Interviewer: What chemical problem does this site on protein D2 isoform X3, from the whitefly Bemisia tabaci, pose?

Designer: Acidic and basic side chains lie among exposed aromatics, largely on loops, so an antibody must bury greasy surface while accommodating both charges. All structures and binding effects here are computed, not measured.

Interviewer: The target sequence is: MEPRWVTPIVMSPGRLFYGKIEYENHKEVAFGNDMSRWDTFDRPVKISYPAEPDAYYALIMTDPDCPSREIPTHREWQHWILVNIPGANWTQGFCLTEYIGILGYYEHAIHRYVFLLYKQPGKLKFTERVLDPRPVEMLRYKFSTRNFAKKYNFGDPLAVNFFMSEAVLKSTTAVV

The starting antibody Fv, numbered sequentially along each chain, is: VH: EVKLEESGGGLVQPGGSMKLSCAASGFNFEDYKMDWVRQSPEKGLEWVAEIMLDDDPPAIHYAESVKGRFTVSRDDSKSSVYLQMNSLRAEDTGIYYCSGINFYYWGQGTLVTVSA VL: QVVLTQSPGIMSASPGEKVTITCSASSSVHFMYWFQQKPGTSPKLWIYSTNNLASGVPARFRGSGSGTSYSLTISRMEAEDAATYYCQQRKRGSITFGGGTKLEIK

The predicted pose of the binder on its target:
Amino acid sequence: MEPRWVTPIVMSPGRLFYGKIEYENHKEVAFGNDMSRWDTFDRPVKISYPAEPDAYYALIMTDPDCPSREIPTHREWQHWILVNIPGANWTQGFCLTEYIGILGYYEHAIHRYVFLLYKQPGKLKFTERVLDPRPVEMLRYKFSTRNFAKKYNFGDPLAVNFFMSEAVLKSTTAVV
Amino acid sequence: EVKLEESGGGLVQPGGSMKLSCAASGFNFEDYKMDWVRQSPEKGLEWVAEIMLDDDPPAIHYAESVKGRFTVSRDDSKSSVYLQMNSLRAEDTGIYYCSGINFYYWGQGTLVTVSA
Amino acid sequence: QVVLTQSPGIMSASPGEKVTITCSASSSVHFMYWFQQKPGTSPKLWIYSTNNLASGVPARFRGSGSGTSYSLTISRMEAEDAATYYCQQRKRGSITFGGGTKLEIK
């Protein structure tokens, strides 16, 4: 079953914000395109959106399809969360969840990697545990973007973008 | 608990060769790039090499100071990364660290001394 | 390649003093990382993504900056803060460190 936040946003394209999310080597997230584990290994290098200069924004990257879209027992896996982003200056946001790229153990499953942009009602204090890649990765399981947005009164997302990717087998995988 | 342990350091003559190993445990090694970083009193910390995922071909990058002389490799089935060092010079002397999970974890280091 | 220049190379501070260590990049970067190292130990990630404190880092530390100019600030120096601090930038294939700043307690 699709998450409720994904279905309304994805099915309402006339209200989508056309923010740019670009990885190194000009690899751009393009609303459902295929992107490789290598191209998305490190966080994006350009993120742009029309921003009010005195407003604060939050950016959330999640995987609703963990371990698979059919049986998503770990939905949602939180990949990256920036909060209190001042205007358009996304690099000045506070990293609540440090970026982790695509994990290689989703064999034979295609996952969606969804970016959601929110306008915050103001600068906020966030009570969630700050996650870096050192802690137990299971702390990233079963994140609820909807409940998080509701808790801090973000309202509906201003923008959505996503890419799709399949787990990449090791270099010794037979291809024929 | 994440652990990284380097081995294989020691004394070597200029022009010689040496292979360093780093054994990793406590995380899904195959999901993370690994880096080699060296340290000397004169230069401080100096990044040496990165090896991305174990794909064919893996994405590998080297510092300019070691290109053509050093080769990094990994074996995900053994959770290990290696640094083959050839044509060693006095300026390669230092403590060599392996680092993982975007530099969040470091081993204790292994000393390499290049001296006649 | 991005050259990182740290200033000062060595400094002393009395307990309670504000300390600022700077890191200047030869070209613009998106984020700066800071490491603390004490003698006989491996470097420890101290500040990541410019302004985030690593786990266990005291709240008196702060990272800031953008573009080519970054800093690490200690609001009130404590004896345990005496260490060498390195900045790092992470452009893929060209990761570089600053030369280090040795911070001593006075």
């Amino acid at each position: 079953m699709e998450p409720r936040w994904v279905t309304p946003i994805v099915m309402s394209p006339g209200r989508l914000f056309y923010g740019k999310i670009e990885y190194e080597n000009h690899k751009e997230v393009a609303f459902g395109n295929d992107m490789s584990r290598w191209d998305t290994f490190d966080r994006p290098v350009k993120i742009s959106y029309p921003a009010e200069p005195d407003a604060y924004y939050a950016l959330i990257m999640t995987d609703p399809d963990c371990p698979s879209r059919e049986i998503p027992t770990h939905r949602e896996w939180q990949h990256w969360i920036l909060v209190n982003i001042p205007g358009a200056n996304w690099t000045q946001g506070f990293c609540l969840t440090e970026y982790i790229g695509i994990l290689g153990y989703y064999e034979h499953a295609i996952h969606r990697y969804v970016f959601l942009l929110y306008k915050q009602p103001g600068k906020l204090k966030f009570t969630e545990r700050v996650l870096d890649p050192r802690p137990v990765e299971m702390l990233r399981y079963k994140f609820s973007t909807r409940n998080f947005a509701k808790k801090y009164n973000f309202g509906d997302p201003l923008a959505v973008n996503f890419f799709m990717s399949e787990a990449v087998l090791k270099s010794t995988t037979a291809v024929v | 608990e994440v652990k990284l342990e380097e081995s294989g350091g020691g004394l070597v003559q200029p022009g010689g060769s040496m292979k360093l190993s780093c054994a990793a445990s406590g995380f899904n090694f195959e999901d993370y790039k690994m880096d080699w970083v060296r340290q000397s009193p004169e230069k401080g910390l100096e990044w040496v090499a990165e090896i991305m995922l174990d794909d064919d071909p893996p994405a590998i990058h080297y510092a300019e100071s070691v290109k053509g002389r050093f080769t990094v490799s990994r074996d995900d089935s053994k959770s290990s990364v290696y640094l083959q060092m050839n044509s060693l010079r006095a300026e390669d002397t230092g403590i060599y660290y392996c680092s993982g999970i975007n530099f969040y974890y470091w081993g204790q280091g292994t000393l390499v001394t290049v001296s006649a | 390649q991005v050259v990182l220049t740290q200033s000062p190379g060595i400094m002393s501070a009395s307990p309670g003093e504000k300390v600022t260590i700077t890191c200047s990049a030869s070209s613009s970067v998106h984020f700066m990382y800071w490491f603390q190292q004490k003698p006989g130990t491996s470097p420890k990630l101290w500040i990541y993504s410019t302004n985030n404190l690593a786990s266990g880092v005291p709240a008196r530390f702060r990272g800031s900056g953008s573009g080519t100019s970054y800093s690490l600030t200690i609001s009130r120096m404590e004896a345990e803060d005496a260490a060498t601090y390195y900045c790092q930038q992470r452009k893929r294939g060209s990761i570089t460190f600053g030369g280090g700043t040795k911070l001593e307690i006075k």

Each round changes the parent, the best design so far. True or false: heavy-chain M52->I with light-chain Y48->R weakens binding.

Designer: False, predicted binding strengthens, and this becomes the parent. In CDR-H2, I52 keeps methionine's contact with target F41 and adds W38. In the framework, Y48 rested against target E98 and D132, whereas R48 forms a salt bridge with E98. A cation plausibly suits that acidic patch, though either change could be responsible.

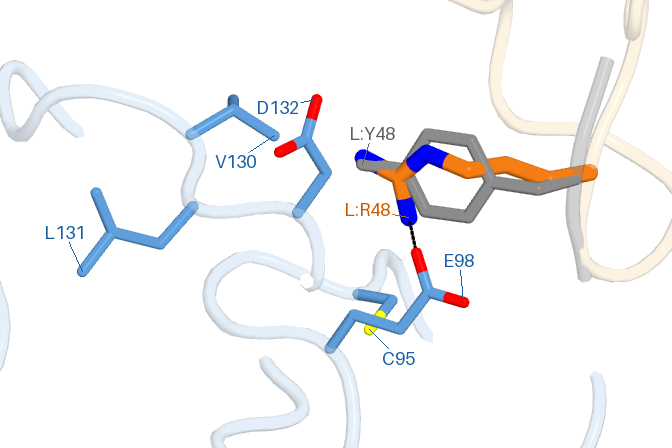
Light-chain Y48->R near target E98 and D132, with the old side chain gray, the new one orange and target residues blue. Only one of the repeated predictions is pictured each time, with dashes for its possible hydrogen bonds; the description keeps to bonds found in a majority of the models.

Interviewer: Would dropping light-chain F31->V with R92->F mean missing a better binder?

Designer: No, predicted binding falls sharply, with no reliable pose. In the parent, F31 of CDR-L1 lies against target R43, W90 and T91, while R92 of CDR-L3 hydrogen-bonds to the target's W38 backbone. Valine may be too small, and phenylalanine has no side-chain donor.

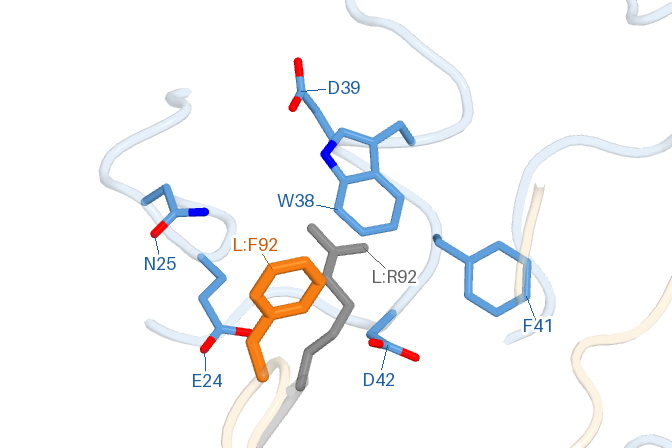
Light-chain R92->F, laid onto the parent's pose, near target E24, W38 and D42.

Interviewer: Does heavy-chain I101->L with N102->M weaken or strengthen the grip?

Designer: It weakens the modelled grip, so the parent stays. In CDR-H3, position 101 trades target P133 and P135 for R134, while 102 touches P133 either way. These contacts don't clearly explain the decline.

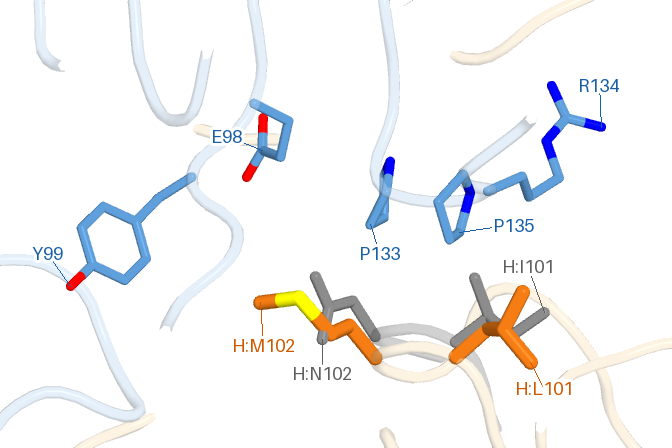
Heavy-chain I101->L and N102->M near target P133, R134 and P135.

Interviewer: True or false: heavy-chain A59->E and N102->Y with light-chain N52->V make a weaker binder.

Designer: False, it is predicted to be stronger, and all three carry forward. Y102 reaches target F41 as well as P133, plausibly a good setting for a ring. Heavy-chain E59 has no stable contact, where alanine grazed target W38. Light-chain V52 still touches target F94 but loses asparagine's hydrogen bond to the C95 backbone. Tyrosine is the likeliest contributor, though it isn't isolated.

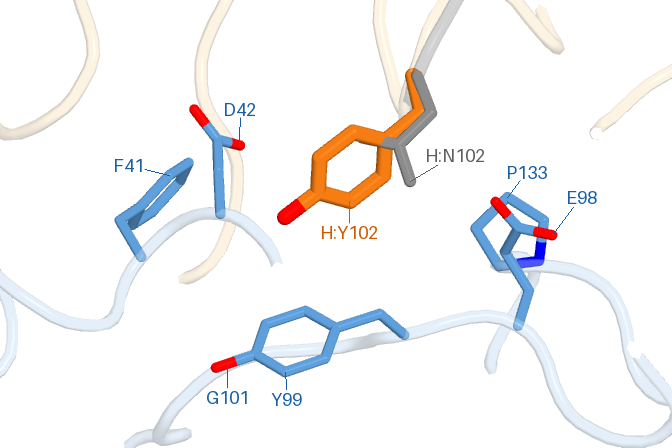
Heavy-chain N102->Y near target F41 and P133.

Interviewer: Would I miss a better binder by skipping heavy-chain D55->F with light-chain N51->S?

Designer: No, computed binding is far worse, and no placement is trustworthy. Heavy-chain D55 hydrogen-bonds to target W38 in the parent, which a phenyl ring cannot do. Light-chain N51 only brushes target Q92, G93 and F94, so I suspect position 55 more.

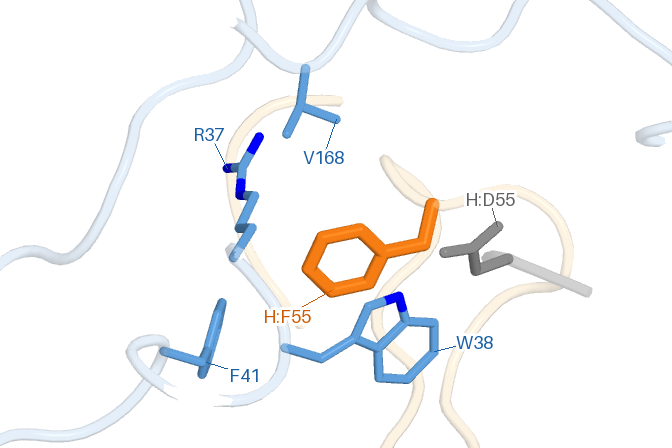
Heavy-chain D55->F near target R37, W38 and F41.

Interviewer: Which way does heavy-chain Y104->E with light-chain R48->L move the grip?

Designer: Steeply down in the prediction, leaving no dependable pose. The parent's Y104 hydrogen-bonds to target D132 and lies against R134, while R48 pairs with E98. Adding an acid and removing a cation beside those target acids probably works against binding.

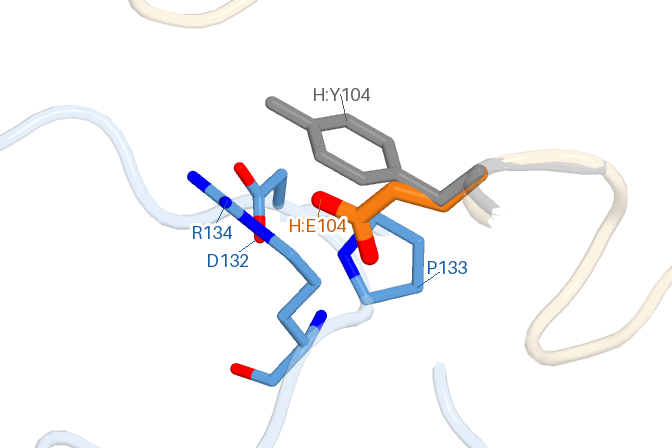
Heavy-chain Y104->E, laid onto the parent's pose, near target D132, P133 and R134.

Interviewer: True or false: heavy-chain F27->S with E30->L weakens binding.

Designer: True, and the predicted loss is large. In CDR-H1, E30 hydrogen-bonded to target R37 and the S171 backbone; leucine makes no lasting contact. Neighbouring D31 also loses its salt bridge to R37. Neither residue at 27 holds the target, but phenylalanine may support the loop's shape.

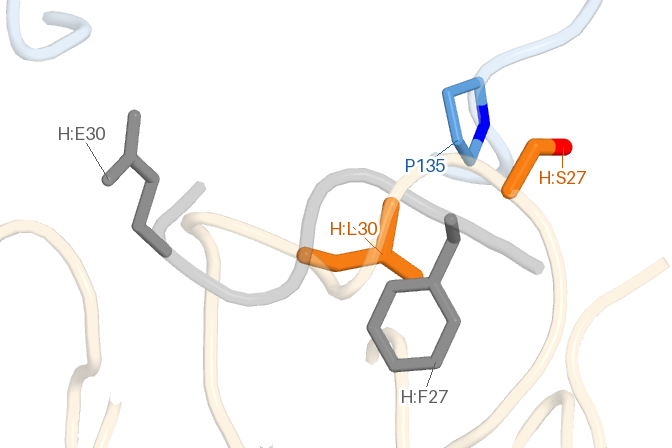
Heavy-chain E30->L and F27->S, with the parent laid onto the new pose and target P135 drawn.

Interviewer: I'm tempted to drop heavy-chain Y104->F with light-chain S49->D. Would I lose a better binder?

Designer: No, modelled binding drops a long way. F104 keeps its packing but lacks the hydroxyl that bonded to target D132. In CDR-L2, S49 hydrogen-bonded to target E98; aspartate gains a salt bridge with R43 but sits close to E98's like charge. Repulsion, the missing hydroxyl or both may outweigh that gain.

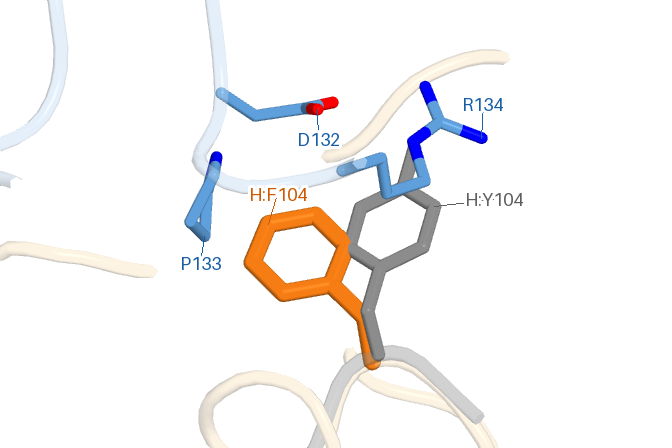
Heavy-chain Y104->F near target D132, P133 and R134.

Interviewer: Do heavy-chain L53->I, D55->S and Y104->N tighten or loosen the hold?

Designer: They loosen it greatly in the model, and the pose becomes uncertain. In the parent, L53 nestles against target W38 and F41, D55 bonds to W38, and Y104 covers D132 and R134. Altered branching and smaller side chains may disturb both patches.

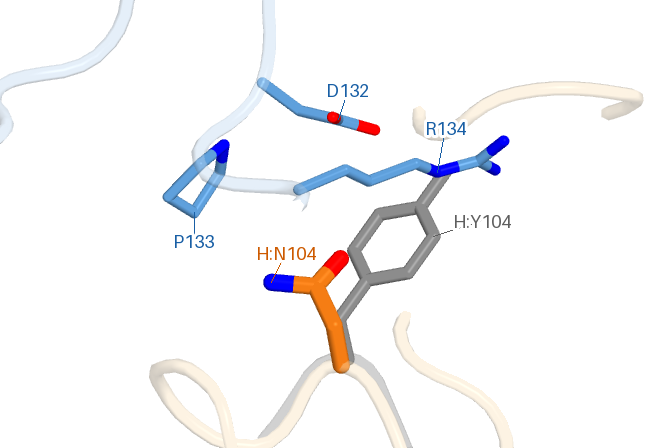
Heavy-chain Y104->N near target D132, P133 and R134.

Interviewer: True or false: heavy-chain D31->S with light-chain S55->W gives a weaker binder.

Designer: True, as predicted binding declines. S31 retains the contacts with target L103 and the G104 backbone but gives up the salt bridge to R37. W55 leans on target R134, which serine hardly reached, apparently without compensating.

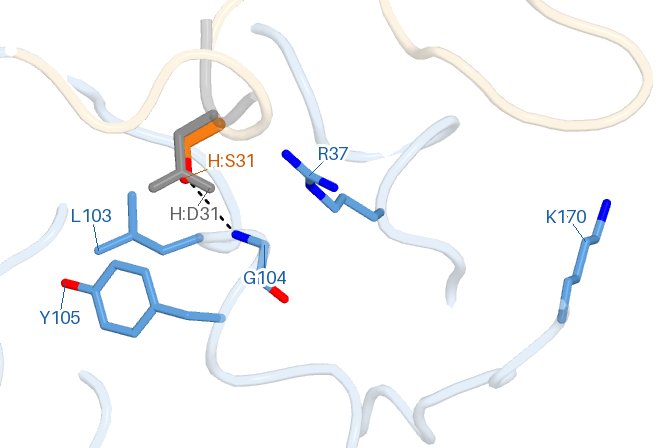
Heavy-chain D31->S near target R37, L103 and G104.

Interviewer: Would setting aside light-chain S49->W with R90->K cost me a better binder?

Designer: Yes, it is expected to bind better and becomes the parent. W49 exchanges serine's hydrogen bond to target E98 for packing against D42 and R43. In CDR-L3, K90 forms a salt bridge with D42, where arginine had no steady partner. Added surface and charge pairing could both help. The pose also shifts, and heavy-chain D55 and Y104 lose their bonds to target W38 and D132.

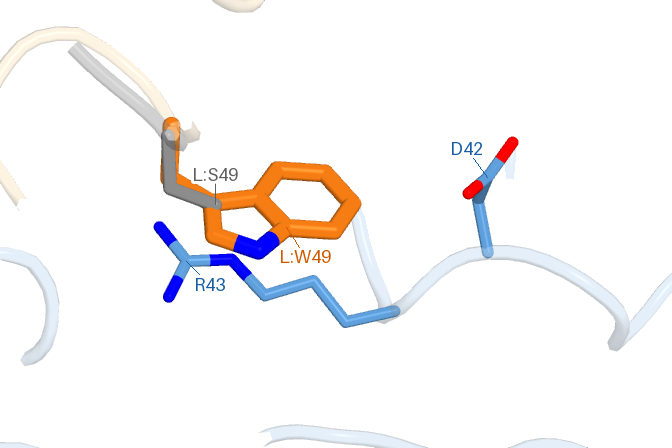
Light-chain S49->W near target D42 and R43, with the parent laid onto the new pose.

Interviewer: Is the grip stronger or weaker with heavy-chain D54->N and Y102->L?

Designer: Much weaker by prediction, with no credible pose. The parent's D54 hydrogen-bonds to the backbone of target R37 and W38. Its Y102 bonds to the backbone of target F41 and G101 while touching F41, I100 and P133. Leucine lacks that combination of ring and hydroxyl, and neutral asparagine may suit R37's surroundings less.

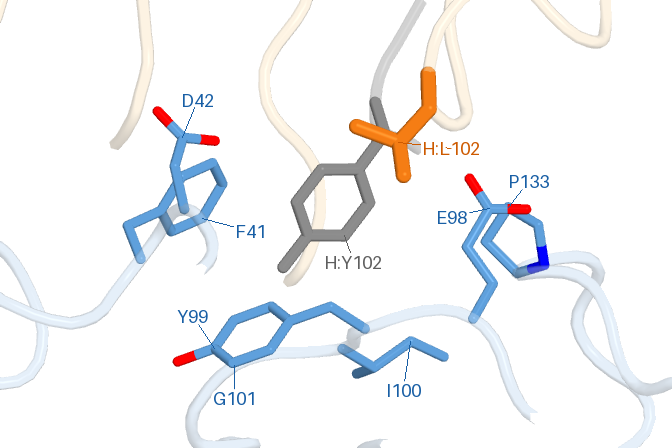
Heavy-chain Y102->L near target F41, I100, G101 and P133.

Interviewer: True or false: heavy-chain I101->L with light-chain R92->K weakens binding.

Designer: False, computed binding improves, and both changes stay. L101 touches target P133, R134 and V136, where isoleucine touched P133 and P135. K92 keeps arginine's contacts with target E24, W38 and D39 and adds hydrogen bonds to the W38 and D39 backbone, perhaps because its compact tip fits better. I101->L also appeared in a losing pair, so its value may depend on context.

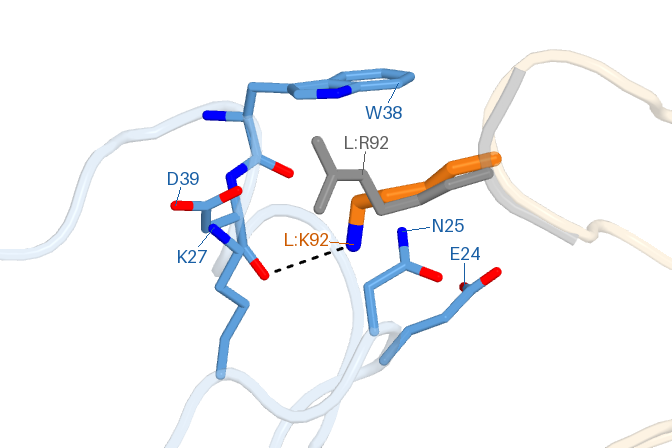
Light-chain R92->K near target E24, W38 and D39.

Interviewer: If I discard light-chain K90->R with K92->R, do I miss a better binder?

Designer: No, restoring the arginines makes predicted binding far worse. Position 90 loses its salt bridge with target D42, and 92 keeps W38 but loses E24 and D39. The charges are the same, so side-chain shape and hydrogen-bond geometry probably matter.

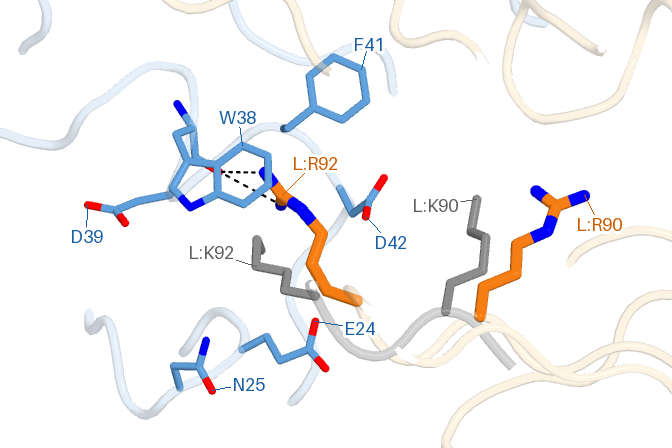
Light-chain K90->R and K92->R near target E24, W38, D39 and D42.

Interviewer: Does heavy-chain D54->K with Y102->R weaken or strengthen the hold?

Designer: It weakens the predicted hold severely, and no convincing pose emerges. Lysine puts positive charge by target R37, where aspartate bonded to S36 and the nearby backbone. Arginine probably fits poorly among target F41, I100 and P133, where tyrosine sat.

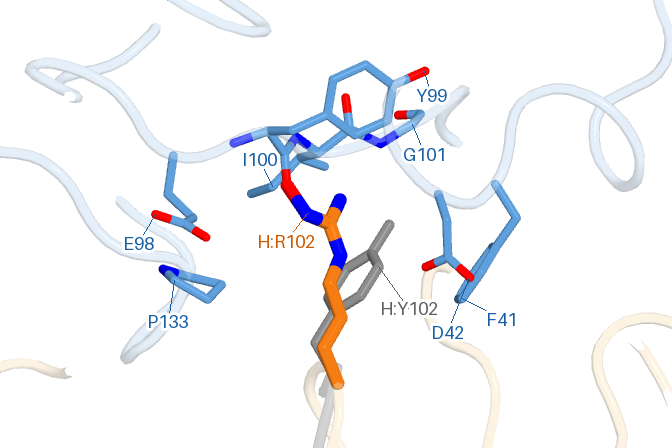
Heavy-chain Y102->R near target F41, I100 and P133.

Interviewer: Which design comes out best overall?

Designer: The one carrying heavy-chain M52->I, A59->E, I101->L and N102->Y, with light-chain Y48->R, S49->W, N52->V, R90->K and R92->K. It is predicted to bind far better than the start, with a confidently modelled interface.

Its sequence is: VH: EVKLEESGGGLVQPGGSMKLSCAASGFNFEDYKMDWVRQSPEKGLEWVAEIILDDDPPEIHYAESVKGRFTVSRDDSKSSVYLQMNSLRAEDTGIYYCSGLYFYYWGQGTLVTVSA VL: QVVLTQSPGIMSASPGEKVTITCSASSSVHFMYWFQQKPGTSPKLWIRWTNVLASGVPARFRGSGSGTSYSLTISRMEAEDAATYYCQQKKKGSITFGGGTKLEIK

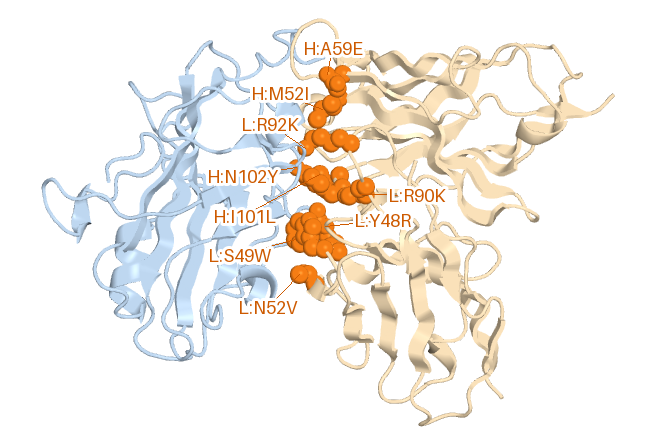
The whole final complex, target pale blue and binder pale orange, with side chains that differ from the start as orange spheres.

Interviewer: So what does this target want from a binder?

Designer: The predictions favor charge matched patch by patch. Heavy-chain acids E30, D31 and D54 face the target's R37 region, with D31 also pairing with K170. Light-chain R48 and K90 pair with target E98 and D42, while K92 bonds to the backbone at W38 and D39.

They also favor well-fitted hydrophobic surface: heavy-chain I52 against target W38 and F41, tyrosine at heavy-chain 102 between F41 and P133, and tyrosine at 104 along D132 to R134. Light-chain F31 and W49 both meet target R43.

They disfavor stripping those heavy-chain acids, replacing either tyrosine, adding acid near target E98, and treating arginine and lysine as interchangeable. Since changes came in groups, each single-position preference remains an inference.